# Fitting an antibody Fv to a clostridial sporulation protein

How do you cover a surface where aromatic rings sit among glutamates, threonines and exposed strand backbone? Burying the rings usually pays, but polar groups buried with them need new partners. That was the problem facing this antibody Fv against a sporulation protein from Clostridia. All structures and binding outcomes here were computed, not measured.

Target sequence: MSVSERFMTAMELPGDLSCKAPIITITGPSQVQIENYKSILSYTSEKLIVVTCQGRVILQGKNLEIFHYTTWEMEIKGQILSVMLERV

Starting Fv: VH: QVQLVQSGAEVKKPGSSVKVSCKASGGISIIDVNSWVRQAPGQGLEYLGYIIQNFGHANYNEKFKGRVTITADKSTSTAYMELSSLRSEDTAVYYCARLSHPRDLDDKPEMVWGQGTMVTVSS VL: DVVMTQSPLSLPVTLGQPASISCRSSQSLLKSGGNNLLNWFQQRPGQSPRRLIYKASERDSGVPDRFSGSGSGTDFTLKISRVEAEDVGVYYCMQDLQRTYTFGQGTKLEIK

This is the structural model for those sequences.
Amino acid sequence: MSVSERFMTAMELPGDLSCKAPIITITGPSQVQIENYKSILSYTSEKLIVVTCQGRVILQGKNLEIFHYTTWEMEIKGQILSVMLERV
Amino acid sequence: QVQLVQSGAEVKKPGSSVKVSCKASGGISIIDVNSWVRQAPGQGLEYLGYIIQNFGHANYNEKFKGRVTITADKSTSTAYMELSSLRSEDTAVYYCARLSHPRDLDDKPEMVWGQGTMVTVSS
Amino acid sequence: DVVMTQSPLSLPVTLGQPASISCRSSQSLLKSGGNNLLNWFQQRPGQSPRRLIYKASERDSGVPDRFSGSGSGTDFTLKISRVEAEDVGVYYCMQDLQRTYTFGQGTKLEIK
Repeated sequence: MSVSERFMTAMELPGDLSCKAPIITITGPSQVQIENYKSILSYTSEKLIVVTCQGRVILQGKNLEIFHYTTWEMEIKGQILSVMLERV
Repeated sequence: QVQLVQSGAEVKKPGSSVKVSCKASGGISIIDVNSWVRQAPGQGLEYLGYIIQNFGHANYNEKFKGRVTITADKSTSTAYMELSSLRSEDTAVYYCARLSHPRDLDDKPEMVWGQGTMVTVSS
Repeated sequence: DVVMTQSPLSLPVTLGQPASISCRSSQSLLKSGGNNLLNWFQQRPGQSPRRLIYKASERDSGVPDRFSGSGSGTDFTLKISRVEAEDVGVYYCMQDLQRTYTFGQGTKLEIK
């Protein structure tokens, strides 16, 4: 059991303080939707790095474009070459 | 703490263009998204589009069919909205707004608005 | 475009009493993952709009807890538990699910 898991159990944290997991939907080679992200760390036509409460989501590709963007949800189009989940 | 200051009122003739500026001042200078909304006299709100200022990426309401262009100058923390081929129905107050993502994971999001810019289109 | 319909369009309220504003969308605003992409805005007389609620029920920074949002899918409600004089203004719902964001017509809240 990790130190962070032990602390959360011992403190009886409310459920509304828990991290909301990112949801990543990949549709073919051309579209990614990311929900429950915290911020955009880096954005170029070749690379998008998005911060979530569970770590970073790293997209690499060509002609990447944020097609739709809200506080908590975004849709990326382009040629998607990789999607990496970098855990904290 | 962050304030958005817009350029002053403008009177324009039909067929011309208008460019409204929106400068962020005070507080932290990083601006994720500048959005633009307008309100015709006595009417409701209408969304025009946004720009992710640090990356120069803009997204537009398709209703305007390419008449709107949103740009940003990161060095001056200023966003711009340009509306071309003006018509009388474009008479409105134009607002910019900034949507900030929390830098601290425990902070709530904040949306800050400019004071509005009256654009009057008349012959 | 998603059509947003508010009711009532005019809402006279006695100070200290509750107020309720309805918003209906022509399409479901419920996204996979359980979020409803519906926002509420307040515009006081002569002022810029202010966001009150995002994701149907989450209060924005600095918004008093007398404001609450509820609903899912196509039907949403903004409630003010006890109306104060500073609450006078026009209230708008807005969907940000589709690429073209759209507002409701507005509900004018007045103290009678």

H: and L: mark the binder's heavy and light chains, each numbered sequentially. Unprefixed residues belong to the target.

## CDR-H2 and the light chain along the target's strands

The first variant combined H:Y50V with L:D96A. H:Y50 lay loosely along I66 to Y69, while L:D96 rested on T70 and hydrogen-bonded to H68 through its own backbone. Predicted affinity declined from the starting design. No reliable pose emerged to show why, or which mutation mattered.

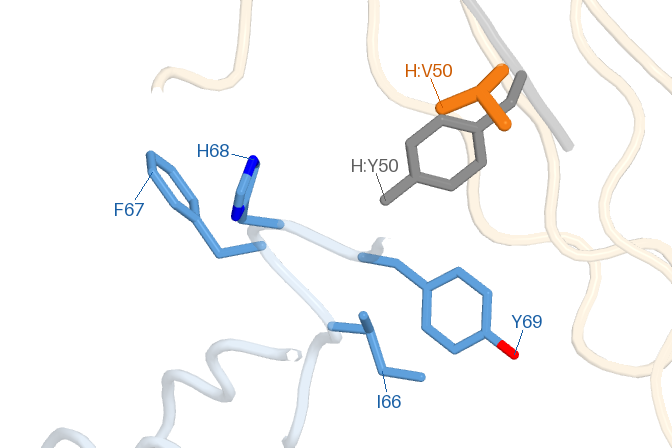
H:Y50V overlaid on the earlier pose near I66 to Y69, with the old side chain gray, the new one orange and target residues blue. Each close-up shows one of several predicted models, with close polar atoms joined by dashes; some don't hold up in repeat predictions, and the text doesn't count them.

Next came H:H57A with L:S32R. H:H57 contacted E65 and hydrogen-bonded to Y43 and the I66 backbone, while L:S32 grazed Q33. The pair brought no real shift in predicted binding and was not kept. Alanine retained only packing on Y43, but arginine hydrogen-bonded to T27, possibly offsetting the loss.

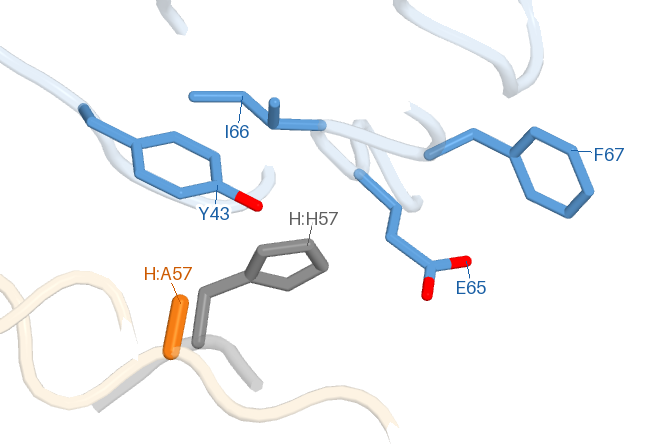
H:H57A beside Y43, E65, I66 and F67.

H:H57W and L:D96L replaced that same histidine and the aspartate against T70. With both applied, modelled binding was roughly maintained, so the starting design stayed. The pose shifted: tryptophan kept the I66 backbone bond but lost Y43, and leucine still met T70.

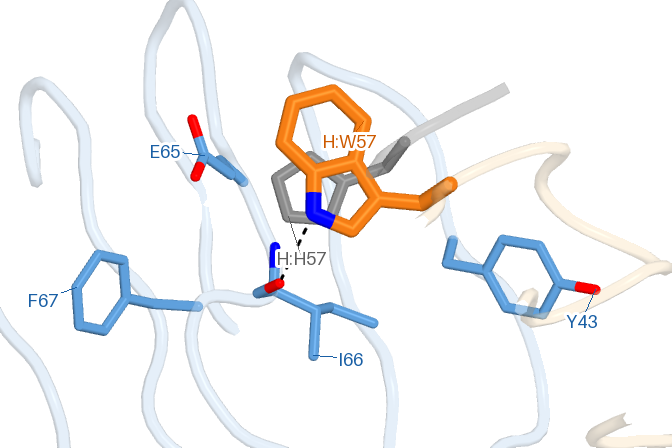
H:H57W beside Y43, E65, I66 and F67.

## The rim of the interface

H:D107E changed a CDR-H3 residue with no steady contact, and its companion L:L97F changed a CDR-L3 residue that brushed H68. This variant was predicted to bind more strongly and became the best design so far. Neither new side chain engaged the target more closely, so the contacts left the gain unexplained.

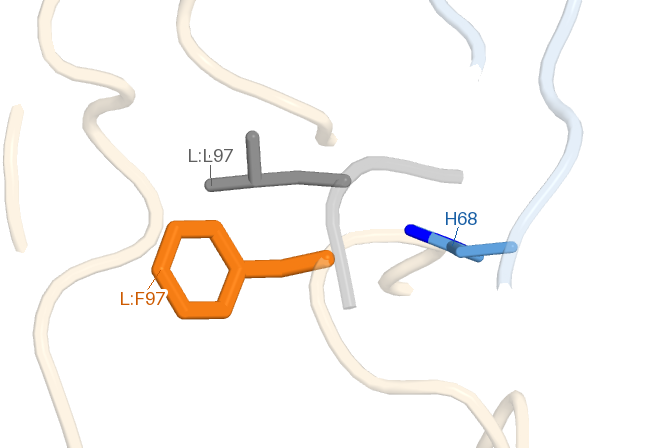
L:L97F next to H68.

On that background, H:I31S was paired with L:K31R. The isoleucine packed against S39, I40 and Y69, while the lysine only skimmed Q33, H68, E73 and E75. The variant was predicted to be affinity-enhancing, and both mutations were carried forward. Serine made little contact, but arginine lay against Q33 and formed a salt bridge with E73. Its broad, charged guanidinium group plausibly suited this acidic patch, although neither mutation was tested alone.

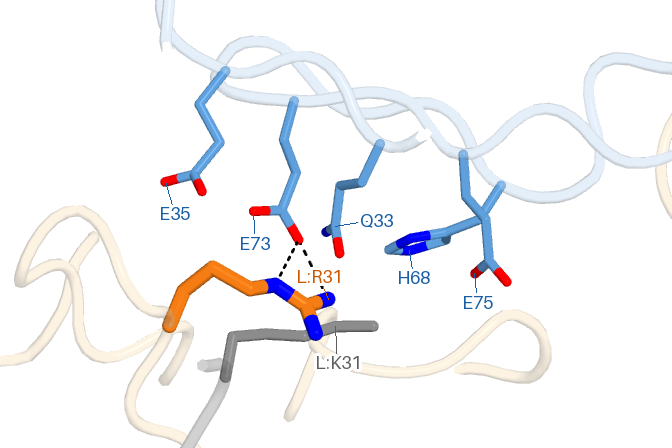
L:K31R among Q33, E35, H68, E73 and E75.

## The heavy-chain loops around Y37, I40 and T71

H:H101M replaced a CDR-H3 histidine that hydrogen-bonded to Y37 and packed against Y37 and T71. The computed effect was unfavorable. Methionine touched Y37 and K38 without that bond, and CDR-L1 lost hydrogen bonds to E35. Packing alone apparently could not replace a polar ring.

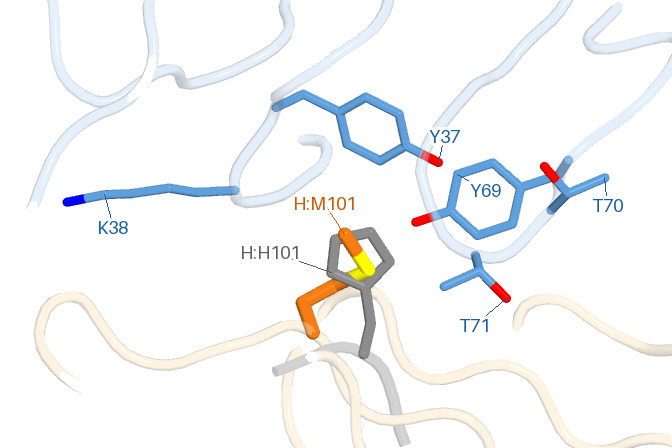
H:H101M near Y37, K38 and T71.

H:H101M was then combined with H:A58T, at a position with no lasting target contact. Predicted affinity again fell below the best design so far. Threonine found no partner and methionine only grazed Y37 and T71, consistent with the histidine being missed.

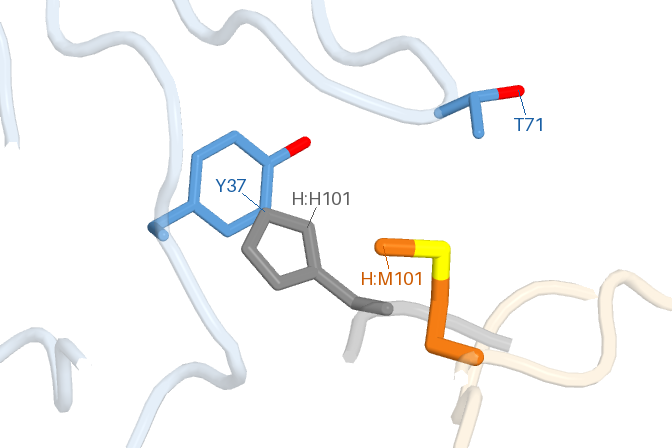
H:H101M near Y37 and T71, with the old binder overlaid on the new pose.

H:I30K altered a CDR-H1 residue that scarcely reached I40. Introducing it improved predicted binding, and it was kept. Lysine made no steady contact. A charged side chain may simply have suited this peripheral position, but the contacts offered no explanation.

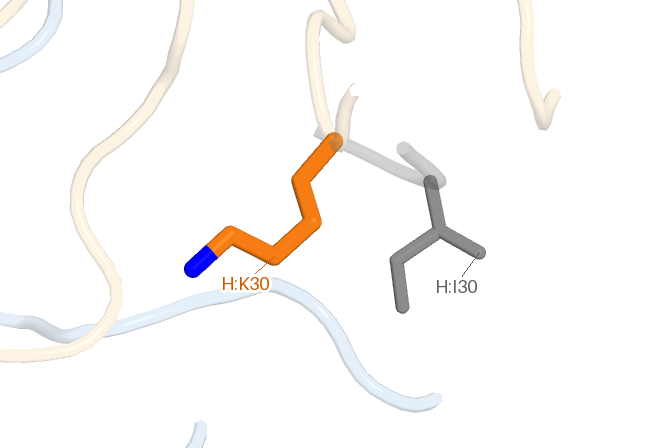
H:I30K, with the old binder overlaid on the new pose and no target residue close enough to draw.

H:H101F followed. In the updated design, the histidine packed against Y37, K38 and T71 and hydrogen-bonded to the backbone of K38 and T71. With phenylalanine there, modelled binding was sharply reduced. The new ring contacted Y37 and Y69 to T71 but could not hydrogen-bond, probably leaving buried polar groups unsatisfied.

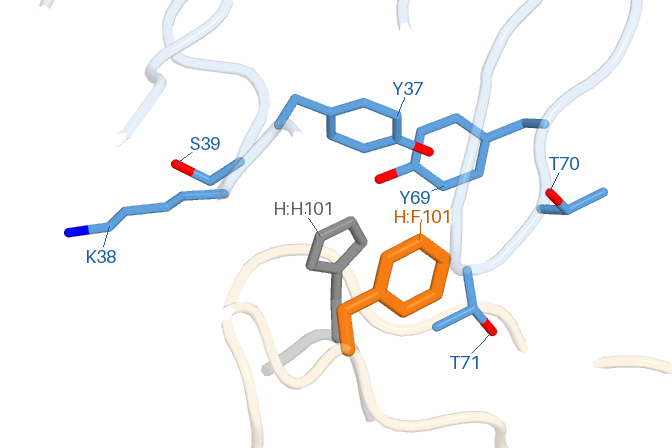
H:H101F between Y37 to S39 and Y69 to T71.

H:H57A with H:H101L removed both that histidine and the one lying against Y43 and I66. Binding was predicted to be weaker than in the best design so far. Alanine still touched Y43, and leucine touched Y37 and T71. Both positions lost their hydrogen bonds to target backbone, a likely cost that could not be divided between them.

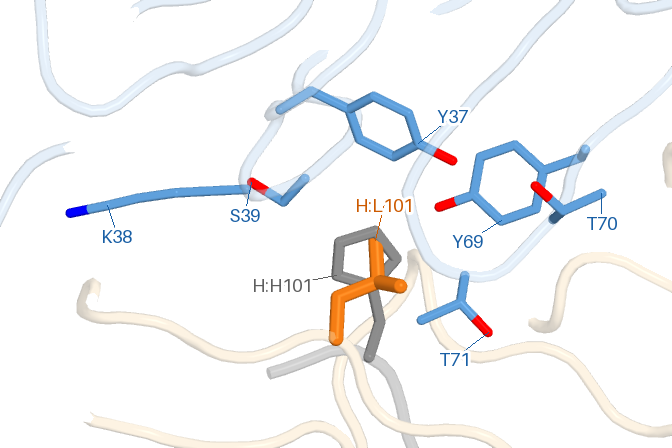
H:H101L between Y37 to S39 and Y69 to T71.

## CDR-L1 and CDR-L3

L:L37H replaced a leucine nestled against W72 and E73. The variant was predicted to be affinity-lowering. Histidine kept the W72 contact and hydrogen-bonded to E73, and L:R31 gained polar partners, but L:S32 and L:G33 let go of E35. The new bonds may not have repaid the disturbance to the loop.

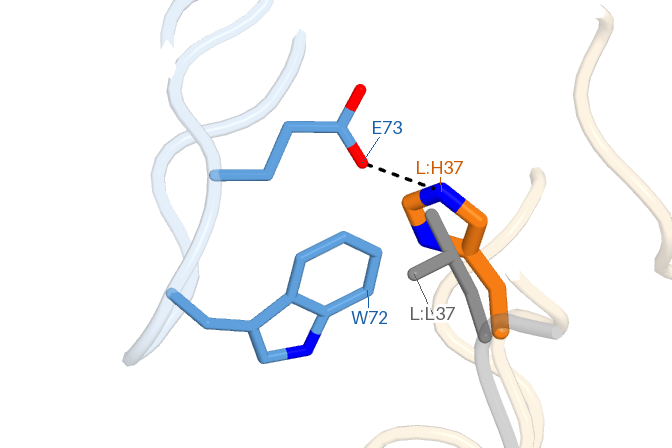
L:L37H by W72 and E73, with the old binder overlaid on the new pose.

L:R99Y exchanged an arginine that formed a salt bridge with E65, leaned on F67 and bonded to its backbone. The computed effect was favorable, giving a new best design so far. Tyrosine packed against F67 and H68, while H:Y50 picked up the F67 backbone. Covering those rings was apparently worth more than the salt bridge.

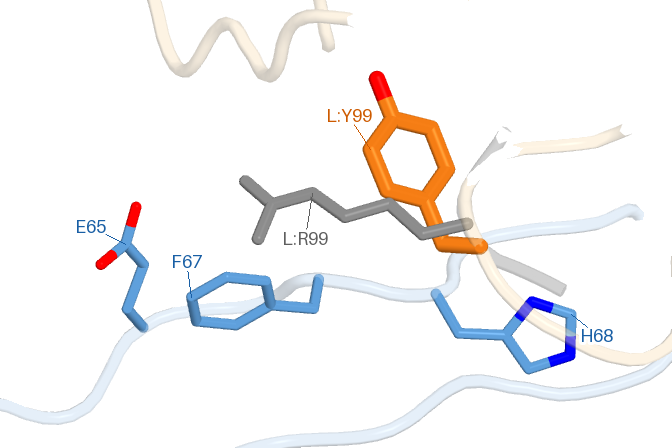
L:R99Y beside E65, F67 and H68.

L:G33S added a side chain where the glycine backbone hydrogen-bonded to E35. Predicted affinity declined. Serine also bonded to E35, but the L:F97 backbone lost its bond to H68. The loop may have relied on glycine's small size or conformational freedom.

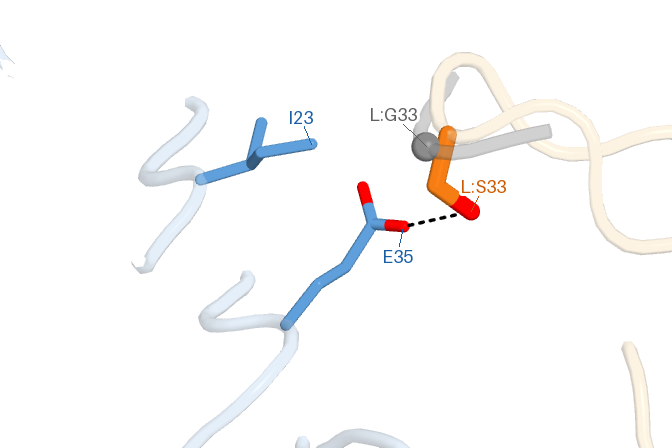
L:G33S near I23 and E35.

## The aromatic surface from Y43 to W72

H:H57Y changed the histidine that now packed against Y43, E65 and I66 and bonded to Y43 and the I66 backbone. Introducing it caused a large decline in predicted binding. Tyrosine kept everything but the Y43 hydrogen bond, while nearby H:N59 rearranged its contacts. These modest changes did not fully explain the drop, especially as alanine and tryptophan had been tolerated in paired mutations of the starting design.

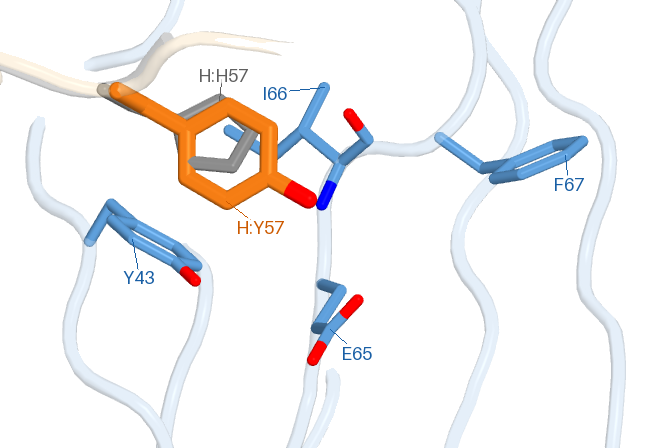
H:H57Y beside Y43, E65, I66 and F67.

H:H101F was next paired with L:Y101H. H:H101 now bonded to Y37 and the T70 backbone, while L:Y101 covered H68 and T70 and bonded to H68 and the Y69 backbone. With both applied, modelled binding was greatly reduced. Phenylalanine again offered only packing, and the shorter L:H101 reached only H68. Since H:H101F had been very costly alone, the light-chain mutation's share was unclear.

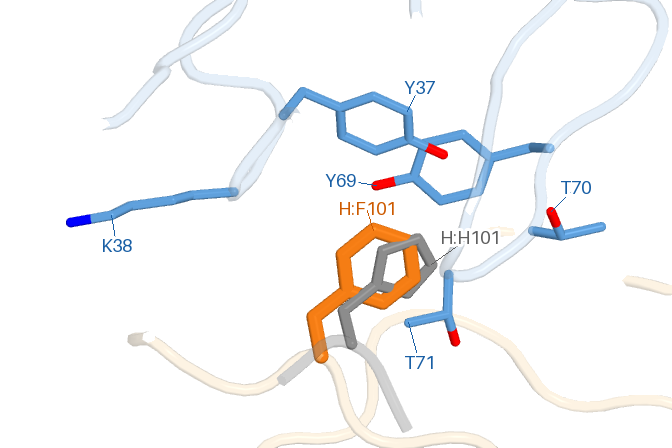
H:H101F among Y37, K38 and Y69 to T71.

L:Y101S, on its own, removed the ring spanning H68 to T70. This variant was predicted to bind more weakly than the best design so far. Serine made no steady contact, and neighboring L:F97 and L:Y99 lost contacts too. The tyrosine's reach probably helped seat the whole loop.

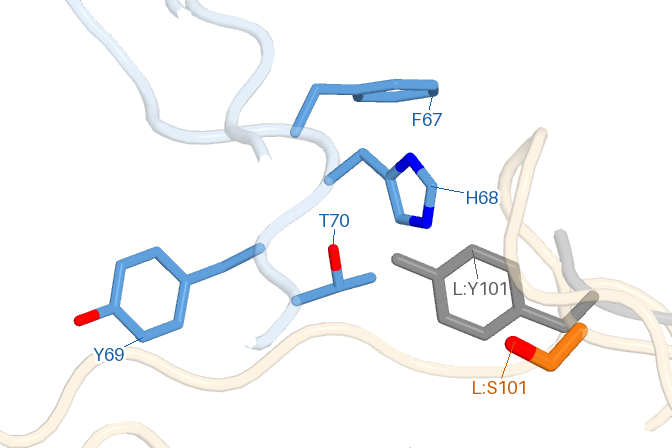
L:Y101S opposite F67 to T70.

H:Y50M came with L:L37H. The tyrosine packed against Y69 and bonded to the F67 backbone, and the leucine met W72 and E73. The pair was predicted to be strongly affinity-lowering. Methionine merely brushed H68 and Y69, while histidine bonded to E73 but left W72. L:L37H alone had cost less on an earlier background, suggesting that losing the tyrosine added to the damage.

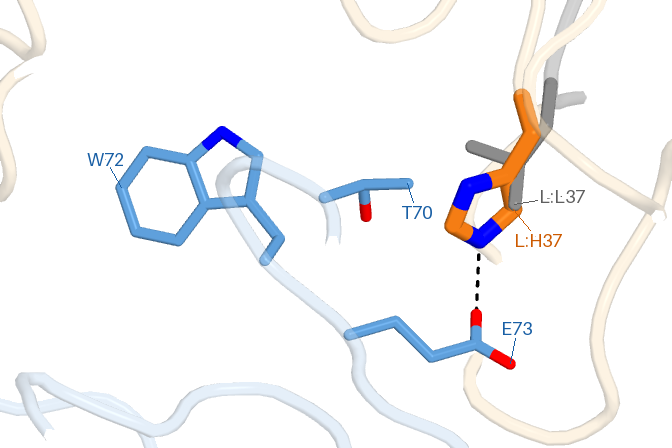
L:L37H near T70, W72 and E73.

L:Y54D and L:Y99V replaced a framework tyrosine against W72 and the tyrosine covering F67 and H68. The computed effect was strongly unfavorable. Aspartate still touched W72 and hydrogen-bonded to it, while valine kept H68 but lost F67. Reduced aromatic packing was a plausible cause, though neither mutation was isolated.

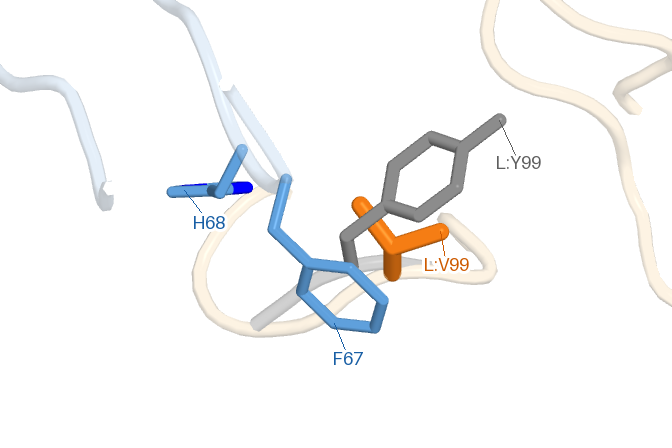
L:Y99V beside F67 and H68.

## The whole interface

The best design overall carried H:I30K, H:I31S, H:D107E, L:K31R, L:L97F and L:R99Y. It was predicted to bind far better than the start, with moderate confidence in the modelled interface.

Final Fv: VH: QVQLVQSGAEVKKPGSSVKVSCKASGGISKSDVNSWVRQAPGQGLEYLGYIIQNFGHANYNEKFKGRVTITADKSTSTAYMELSSLRSEDTAVYYCARLSHPRDLDEKPEMVWGQGTMVTVSS VL: DVVMTQSPLSLPVTLGQPASISCRSSQSLLRSGGNNLLNWFQQRPGQSPRRLIYKASERDSGVPDRFSGSGSGTDFTLKISRVEAEDVGVYYCMQDFQYTYTFGQGTKLEIK

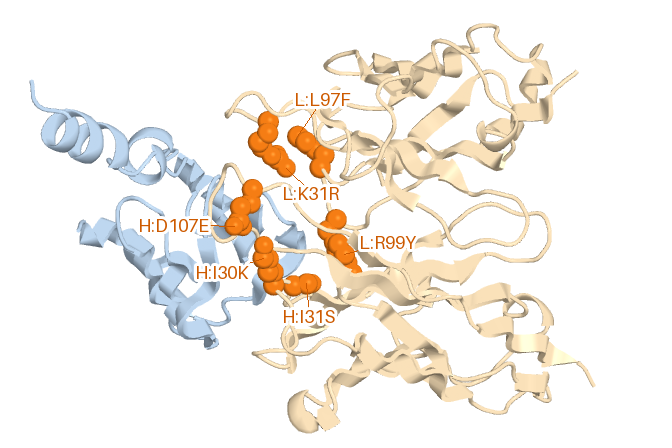
The final complex, with the target pale blue, the binder pale orange and the mutated side chains as orange spheres.

The predictions favored rings that could both pack and hydrogen-bond: histidine at H:101 between Y37 and T71, histidine at H:57 by Y43, and tyrosines at L:101 and probably H:50 along the F67 to Y69 backbone. Around that core they favored tyrosine at L:99 over F67 and H68, leucine at L:37 against W72, glycine at L:33 by E35, and lysine over isoleucine at peripheral H:30. Arginine at L:31 facing E73 also appeared useful, though it arrived with another mutation.

They argued against nonpolar replacements at H:101, especially phenylalanine, against tyrosine at H:57, and against shrinking the interface tyrosines. New side-chain hydrogen bonds at L:33 or L:37 were also best avoided when they came at the expense of existing ones.